Engineer: The target is a bacterial DUF493 domain-containing protein: MDEKKLNQLKAVLDETMEWPSPYVFKFIVPVDQKESLIALVGDADVSFRPSKKGNYMSITVKKHLQSSEDVITIYLRVSSIEGIISL

The starting nanobody, numbered sequentially, is: QVQLVEYGGGSVQAGGYLRLSCVASGSTSSIYINGWYRQAPGKERELVASILDSGVLSYADSVKGRFTISRDNAKNTVYLQMNSLKPEDTAVYYCAAVTQGPEYTKYWGQGTQVTVSS

Structure prediction before any mutation:
């Protein structure tokens, strides 16, 4: 996870959005990491769709956030999951 | 890859109106934020308005109440309705798109000139 790129994203979010705001995250995770992701994103509206081969899940997380820092925190937190793709 | 093309610029007298369009093509489903920026001669480019994929809007204070951003998802087009135009609104207007995710990409259109004469 590139810290410089995440700081640039935070700046773009603050430039283009007002906070608090709903935010939508999209992830792809290995199926056996589903519960790890749920634990790391916290209280949120989560929906799942398995991949065609069933080894991965597409996950959409809708969460009401207080600041752009919360977005960056969640990306950093979930980056600990081996095999995760943050979309 | 995303390509953006602006339309609708031109010259109007103060108090007039214009509607800008920004047509997106390519991998448009990855776009999370659409925005309009403007740059007047000798000034820095500034955000004018933005719209998120959720529909949440934001405006610069200088244009609130006069400009409206909107989006037609079926046409992959974002609009900027500019009413009550002032000479201070004279600038090149740029459409921008930002993709979602920590590896985001920002795309720019070529710009369209708006000139408001008194």
């Amino acid at each position: 996870m590139d810290e410089k790129k995440l700081n640039q994203l935070k700046a773009v979010l603050d430039e283009t959005m007002e906070w608090p705001s709903p935010y939508v995250f999209k992830f792809i995770v290995p199926v056996d990491q589903k519960e790890s992701l749920i634990a790391l994103v916290g209280d949120a509206d989560v929906s799942f769709r398995p991949s065609k081969k069933g080894n991965y899940m597409s996950i959409t997380v809708k969460k009401h956030l207080q600041s752009s820092e919360d977005v960056i925190t969640i990306y950093l937190r979930v980056s600990s999951i081996e095999g995760i793709i943050s979309l | 890859q995303v390509q953006l093309v602006e339309y609708g610029g031109g010259s109007v007298q103060a108090g007039g109106y214009l509607r800008l369009s920004c047509v997106a093509s390519g991998s448009t489903s990855s776009i999370y934020i659409n925005g309009w920026y403007r740059q007047a001669p000798g000034k820095e480019r500034e955000l004018v308005a933005s719209i998120l994929d959720s529909g949440v809007l934001s405006y610069a204070d200088s244009v609130k109440g006069r400009f409206t951003i909107s989006r037609d998802n079926a046409k992959n087009t974002v609009y900027l309705q500019m009413n009550s135009l002032k000479p201070e609104d004279t600038a090149v207007y740029y459409c921008a798109a930002v993709t979602q995710g920590p590896e985001y990409t920002k795309y720019w259109g070529q710009g369209t000139q708006v000139t408001v004469s008194s």

Analyst: Every structure and binding effect discussed here is inferred by computation, and none is measured.

Engineer: In the binder's CDR3, Tyr104 lies against target Lys5, Gln8, Leu9 and Val12, and its backbone hydrogen-bonds to Lys5. Is Y104W a predicted improvement or regression?

Analyst: A regression, so Tyr104 stays. The mutant has no reliable binding pose, leaving no contacts to explain why the larger ring fares worse in this sequence.

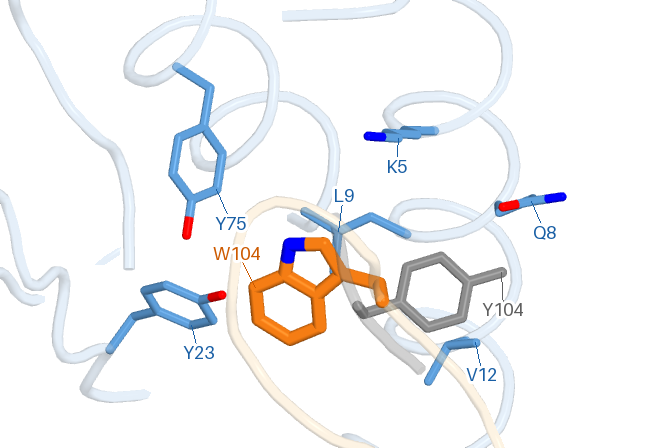
Y104W is shown with the old side chain in gray, the new in orange, and target residues including Lys5, Gln8, Leu9 and Val12 in blue. Only one of the repeated predictions is pictured each time, with dashes for its possible hydrogen bonds; the discussion ignores those that don't recur across predictions.

Engineer: CDR3 Gln100 hydrogen-bonds to the backbone of target Val24 and rests on Leu87. Where does Q100R land relative to the parent sequence?

Analyst: Above it in predicted binding, and it becomes the parent sequence. Arg100 keeps both contacts and adds target Lys26. Since both are positively charged, the benefit probably comes from reach and packing.

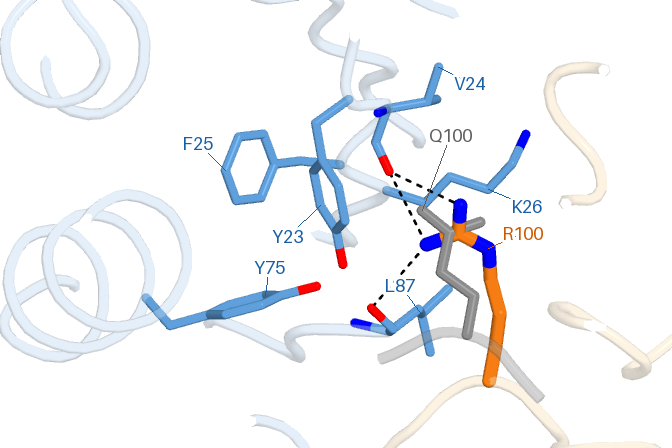
Q100R is shown with target Val24, Lys26 and Leu87.

Engineer: CDR1 Ile33 sits against target Thr16. Is I33L bad news for predicted binding?

Analyst: Yes, very bad, with no dependable pose, so Ile33 stays. The two side chains are equally large, which suggests that isoleucine's branching next to the backbone matters here.

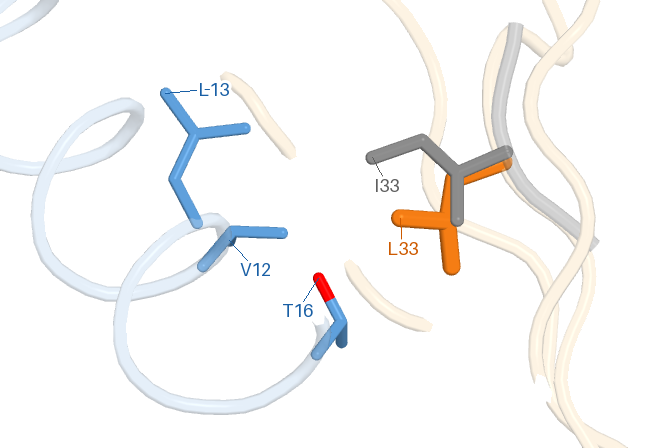
I33L is shown with target Val12, Leu13 and Thr16.

Engineer: CDR3 Gly101 only grazes target Ser86 and Leu87. Is G101W expected to improve on the parent sequence or regress?

Analyst: To regress, and it is dropped. No convincing complex forms. The loop may need glycine's flexibility or small size to approach the target's C-terminus.

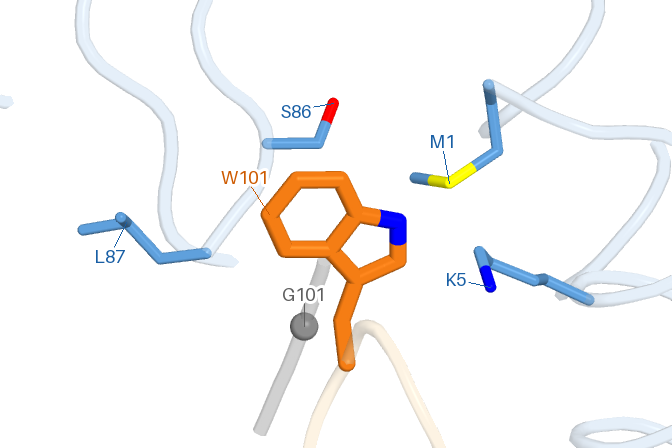
G101W is shown with target Met1, Lys5, Ser86 and Leu87.

Engineer: CDR2 Ser50 hydrogen-bonds to the backbone of target Thr16. Where do the predictions place S50Q?

Analyst: Far below the parent sequence, without a reliable pose, so Ser50 remains. Glutamine can also donate a hydrogen bond, but is probably too long for this gap.

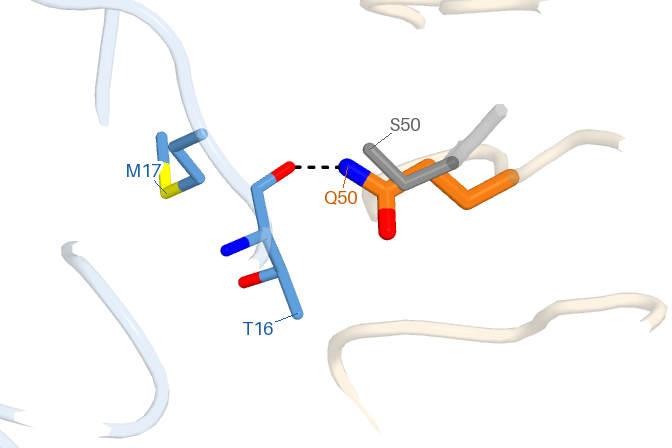
S50Q is shown with target Thr16 and Met17.

Engineer: CDR2 Ser58 rests on target Glu18. Is S58N bad news for binding?

Analyst: No, it's predicted to be good news and is carried forward. Asn58 brushes target Glu15, Thr16, Met17 and Glu18. Its amide may suit the backbone there, though such light contacts don't establish a cause.

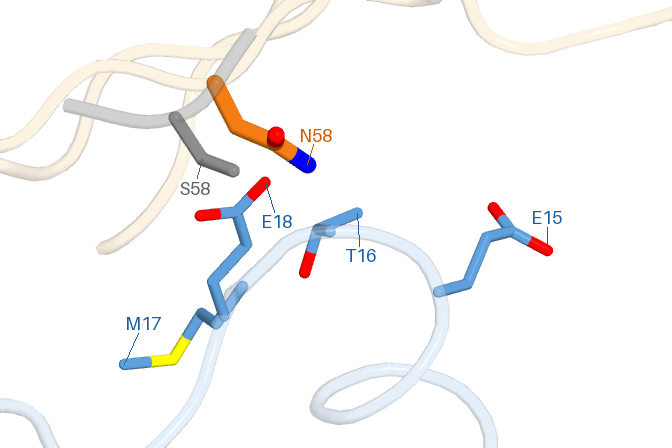
S58N is shown with target Glu15, Thr16, Met17 and Glu18.

Engineer: CDR2 Ser54 has no consistent contact with the target. Is S54D an improvement or a regression?

Analyst: A predicted improvement, and it joins the parent sequence. Asp54 and binder Tyr32 now both pack against target Val24, while binder Asn58 gains a hydrogen bond to the backbone of target Glu18. The benefit may come from the loops settling more closely.

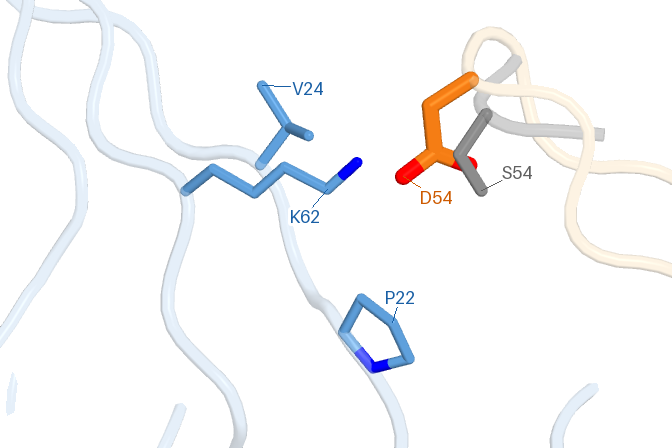
S54D is shown with target Pro22, Val24 and Lys62.

Engineer: CDR2 Tyr59 grazes target Glu18. In CDR3, Gly101 lightly touches target Leu9, Tyr75 and Leu87, and Glu103 brushes Lys5. Where does Y59F/G101R/E103M land?

Analyst: Far below the parent sequence in predicted binding, with no trustworthy pose, and it is discarded. Crowding at 101 would fit the tryptophan result, but losing the hydroxyl at 59 or the charge at 103 could also matter.

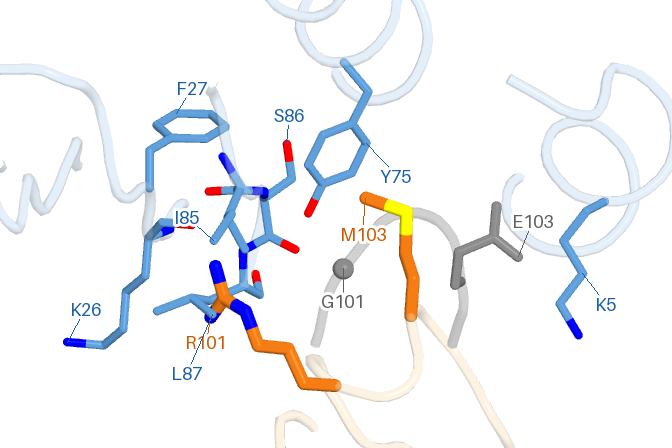
G101R and E103M are laid onto the earlier design's pose, with target Lys5, Tyr75, Ser86 and Leu87.

Engineer: Binder Asn58 now hydrogen-bonds to the backbone of target Thr16 and Glu18 and rests on Met17. Binder Arg100 bonds to target Val24 and packs on Lys26 and Leu87, while binder Glu103 grazes Lys5. Is N58Q/R100I/E103D bad news?

Analyst: Yes, predicted binding is far worse and no clear pose emerges, so none is kept. Isoleucine's side chain cannot hydrogen-bond, and glutamine may overshoot at 58, but the three edits can't be separated.

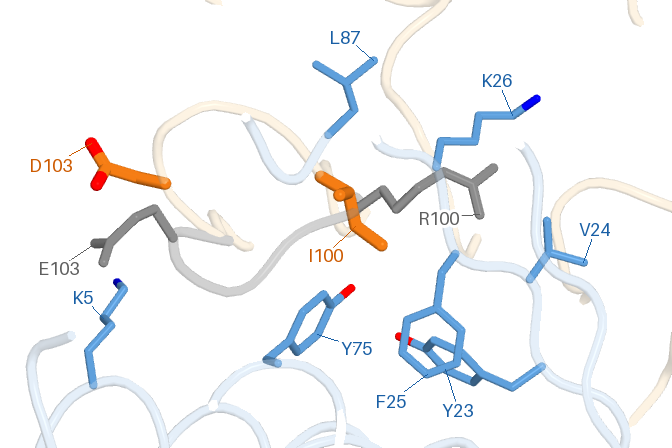
R100I and E103D are laid onto the earlier design's pose, with target Lys5, Val24, Lys26 and Leu87.

Engineer: CDR2 Leu52 contacts target Met17. In CDR3, Tyr104 still covers the helix from target Lys5 to Val12, and Lys106 forms a salt bridge with target Glu15. Is L52T/Y104W/K106Q an improvement or a regression?

Analyst: A large predicted improvement, and the new parent sequence. Thr52 keeps the Met17 contact. Trp104 retains tyrosine's contacts and adds a hydrogen bond to the backbone of target Lys5, while Gln106 gives up the salt bridge and merely grazes Val12. Binder Ile33 loses its contact with target Thr16, and binder Asn58 its bond to Glu18.

Y104W alone was a setback in the starting sequence, so its effect may depend on the other changes. No single edit can take the credit.

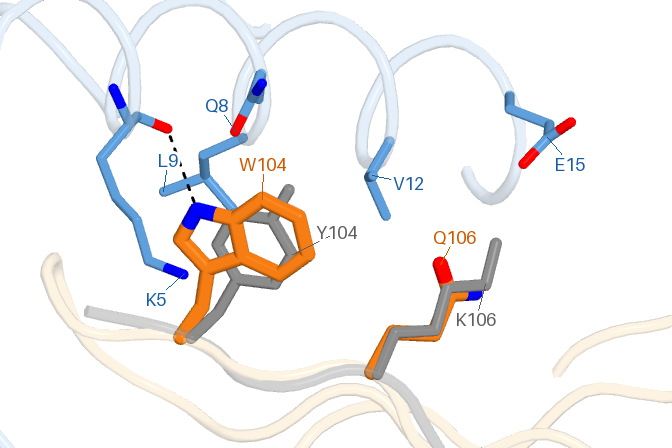
Y104W and K106Q are shown with target Lys5, Gln8, Leu9, Val12 and Glu15.

Engineer: CDR1 Tyr32 lies against target Tyr23 and Val24 and hydrogen-bonds to the Val24 backbone. Where does Y32R land?

Analyst: Far below the parent sequence in the predictions, so Tyr32 stays. Arg32 keeps only Tyr23, although binder Asn58 gains packing on target Thr16. The rigid ring probably both covers this strand and positions the hydrogen bond.

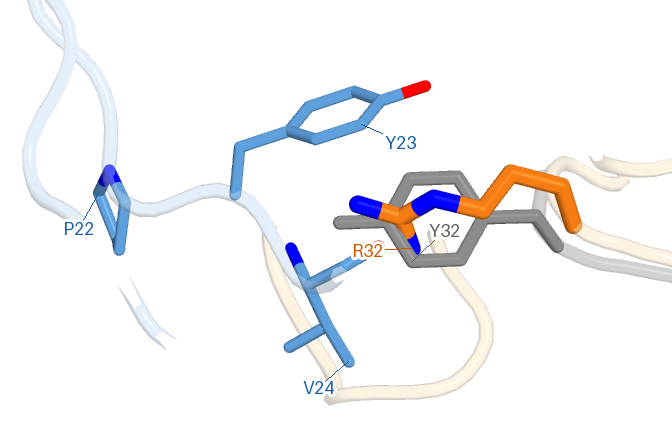
Y32R is shown with target Pro22, Tyr23 and Val24.

Engineer: Binder Ser50 still bonds to the backbone of target Thr16. Is S50T bad news for predicted binding?

Analyst: No, neither good nor bad, and Ser50 is retained. Thr50 keeps the bond and packs against Thr16. Binder Ile33 regains contact with that residue as framework Leu47 loses it. Either short hydroxyl side chain seems to serve.

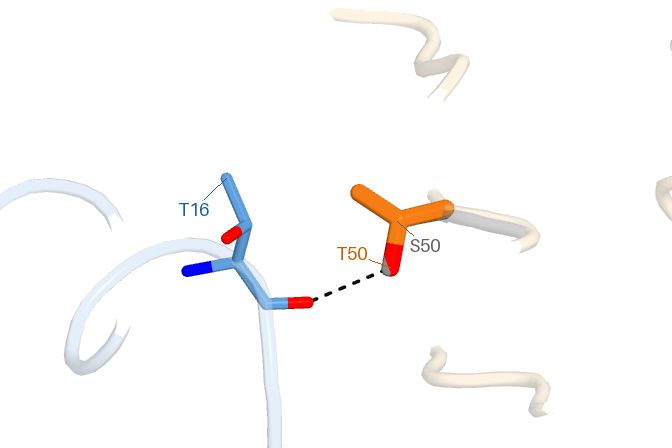
S50T is shown with target Thr16.

Engineer: Binder Thr52 rests on target Met17. Does T52Q improve on the parent sequence or regress?

Analyst: It is predicted to regress and is dropped. Gln52 still touches Met17, and binder Ile33 regains target Thr16, so the contacts don't explain the loss. A longer, more flexible side chain may simply cost more to hold in place.

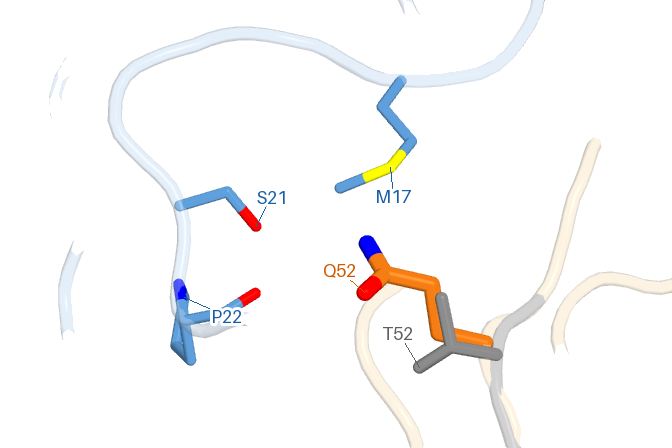
T52Q is shown with target Met17, Ser21 and Pro22.

Engineer: Binder Arg100 bonds to the backbone of target Val24 and packs against Lys26 and Leu87. Where does R100K land?

Analyst: Below the parent sequence in modelled binding, so Arg100 stays. Lys100 keeps all three partners, and binder Ile33 again reaches target Thr16. Positive charge alone appears insufficient, and arginine's broad, flat tip may fit better.

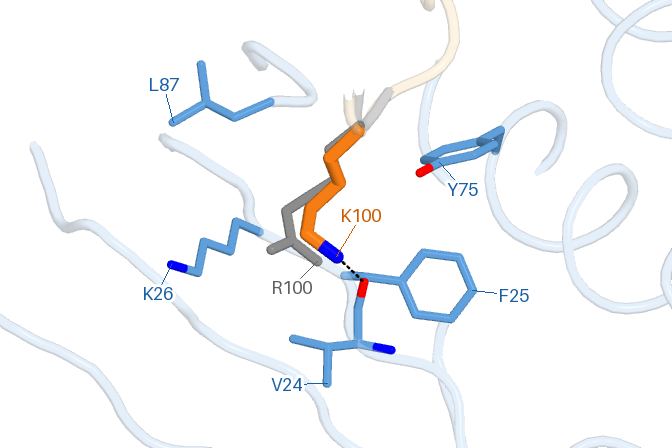
R100K is shown with target Val24, Lys26 and Leu87.

Engineer: Binder Trp104 makes two hydrogen bonds with target Lys5 and packs against it, Gln8, Leu9 and Val12. Is W104R bad news?

Analyst: Yes, predicted binding falls sharply, and Trp104 remains. Arg104 holds only Leu9. Binder Ile33 regains target Thr16, but binder Arg100 now sits close to the like charge of target Lys26. A charged chain probably cannot replace an aromatic ring on this partly hydrophobic helix face.

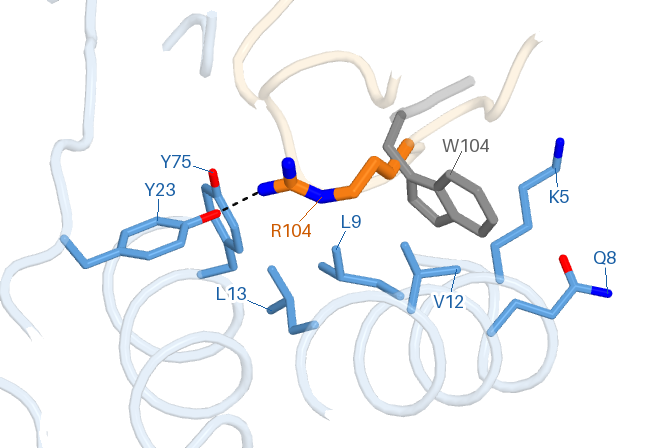
W104R is shown with target Lys5, Gln8, Leu9 and Val12.

Engineer: CDR2 Val56 sits against target Pro22. Is V56L an improvement or a regression?

Analyst: Neither, as it is predicted to perform on par, and Val56 stays. Leu56 only skims target Met17, Ser21 and Pro22, while binder Ile33 touches target Thr16. This spot seems to tolerate a larger hydrophobic residue without rewarding it.

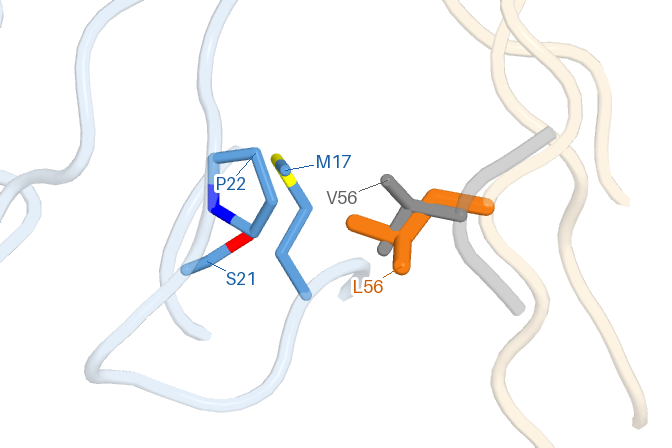
V56L is shown with target Met17, Ser21 and Pro22.

Engineer: Which design is best overall?

Analyst: The one carrying L52T/S54D/S58N/Q100R/Y104W/K106Q. Its interface is modelled with confidence, and it is predicted to bind far better than the start.

Its sequence is: QVQLVEYGGGSVQAGGYLRLSCVASGSTSSIYINGWYRQAPGKERELVASITDDGVLNYADSVKGRFTISRDNAKNTVYLQMNSLKPEDTAVYYCAAVTRGPEWTQYWGQGTQVTVSS

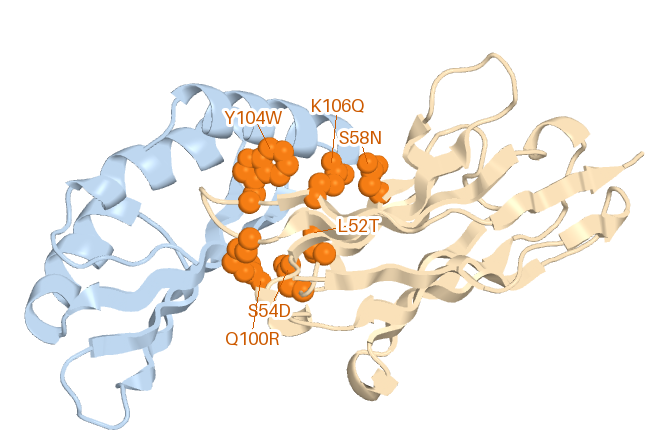
The whole final complex is shown with the target in pale blue, the binder in pale orange, and side chains that differ from the start as orange spheres.

Engineer: What does this target want from a binder?

Analyst: The predictions favor an aromatic residue at binder position 104 on the helix from target Lys5 to Val12, with tryptophan in the best combination. They favor Tyr32 and Arg100 hydrogen-bonding to the backbone of target Val24, with Asp54 packed alongside. Binder Gly101 bonds through its backbone to target Tyr75 and Leu87, and binder Pro102 rests on target Met1, Tyr75 and Ser86.

Around target Thr16 and Met17, they favor compact binder side chains: serine or threonine at 50, threonine at 52, asparagine at 58 and isoleucine at 33. Framework Tyr37 hydrogen-bonds to target Glu15, but the best design does without a salt bridge there.

They disfavor bulk at binder position 101, glutamine at 50 or 52, leucine at 33, lysine at 100, and arginine in place of the rings at 32 and 104.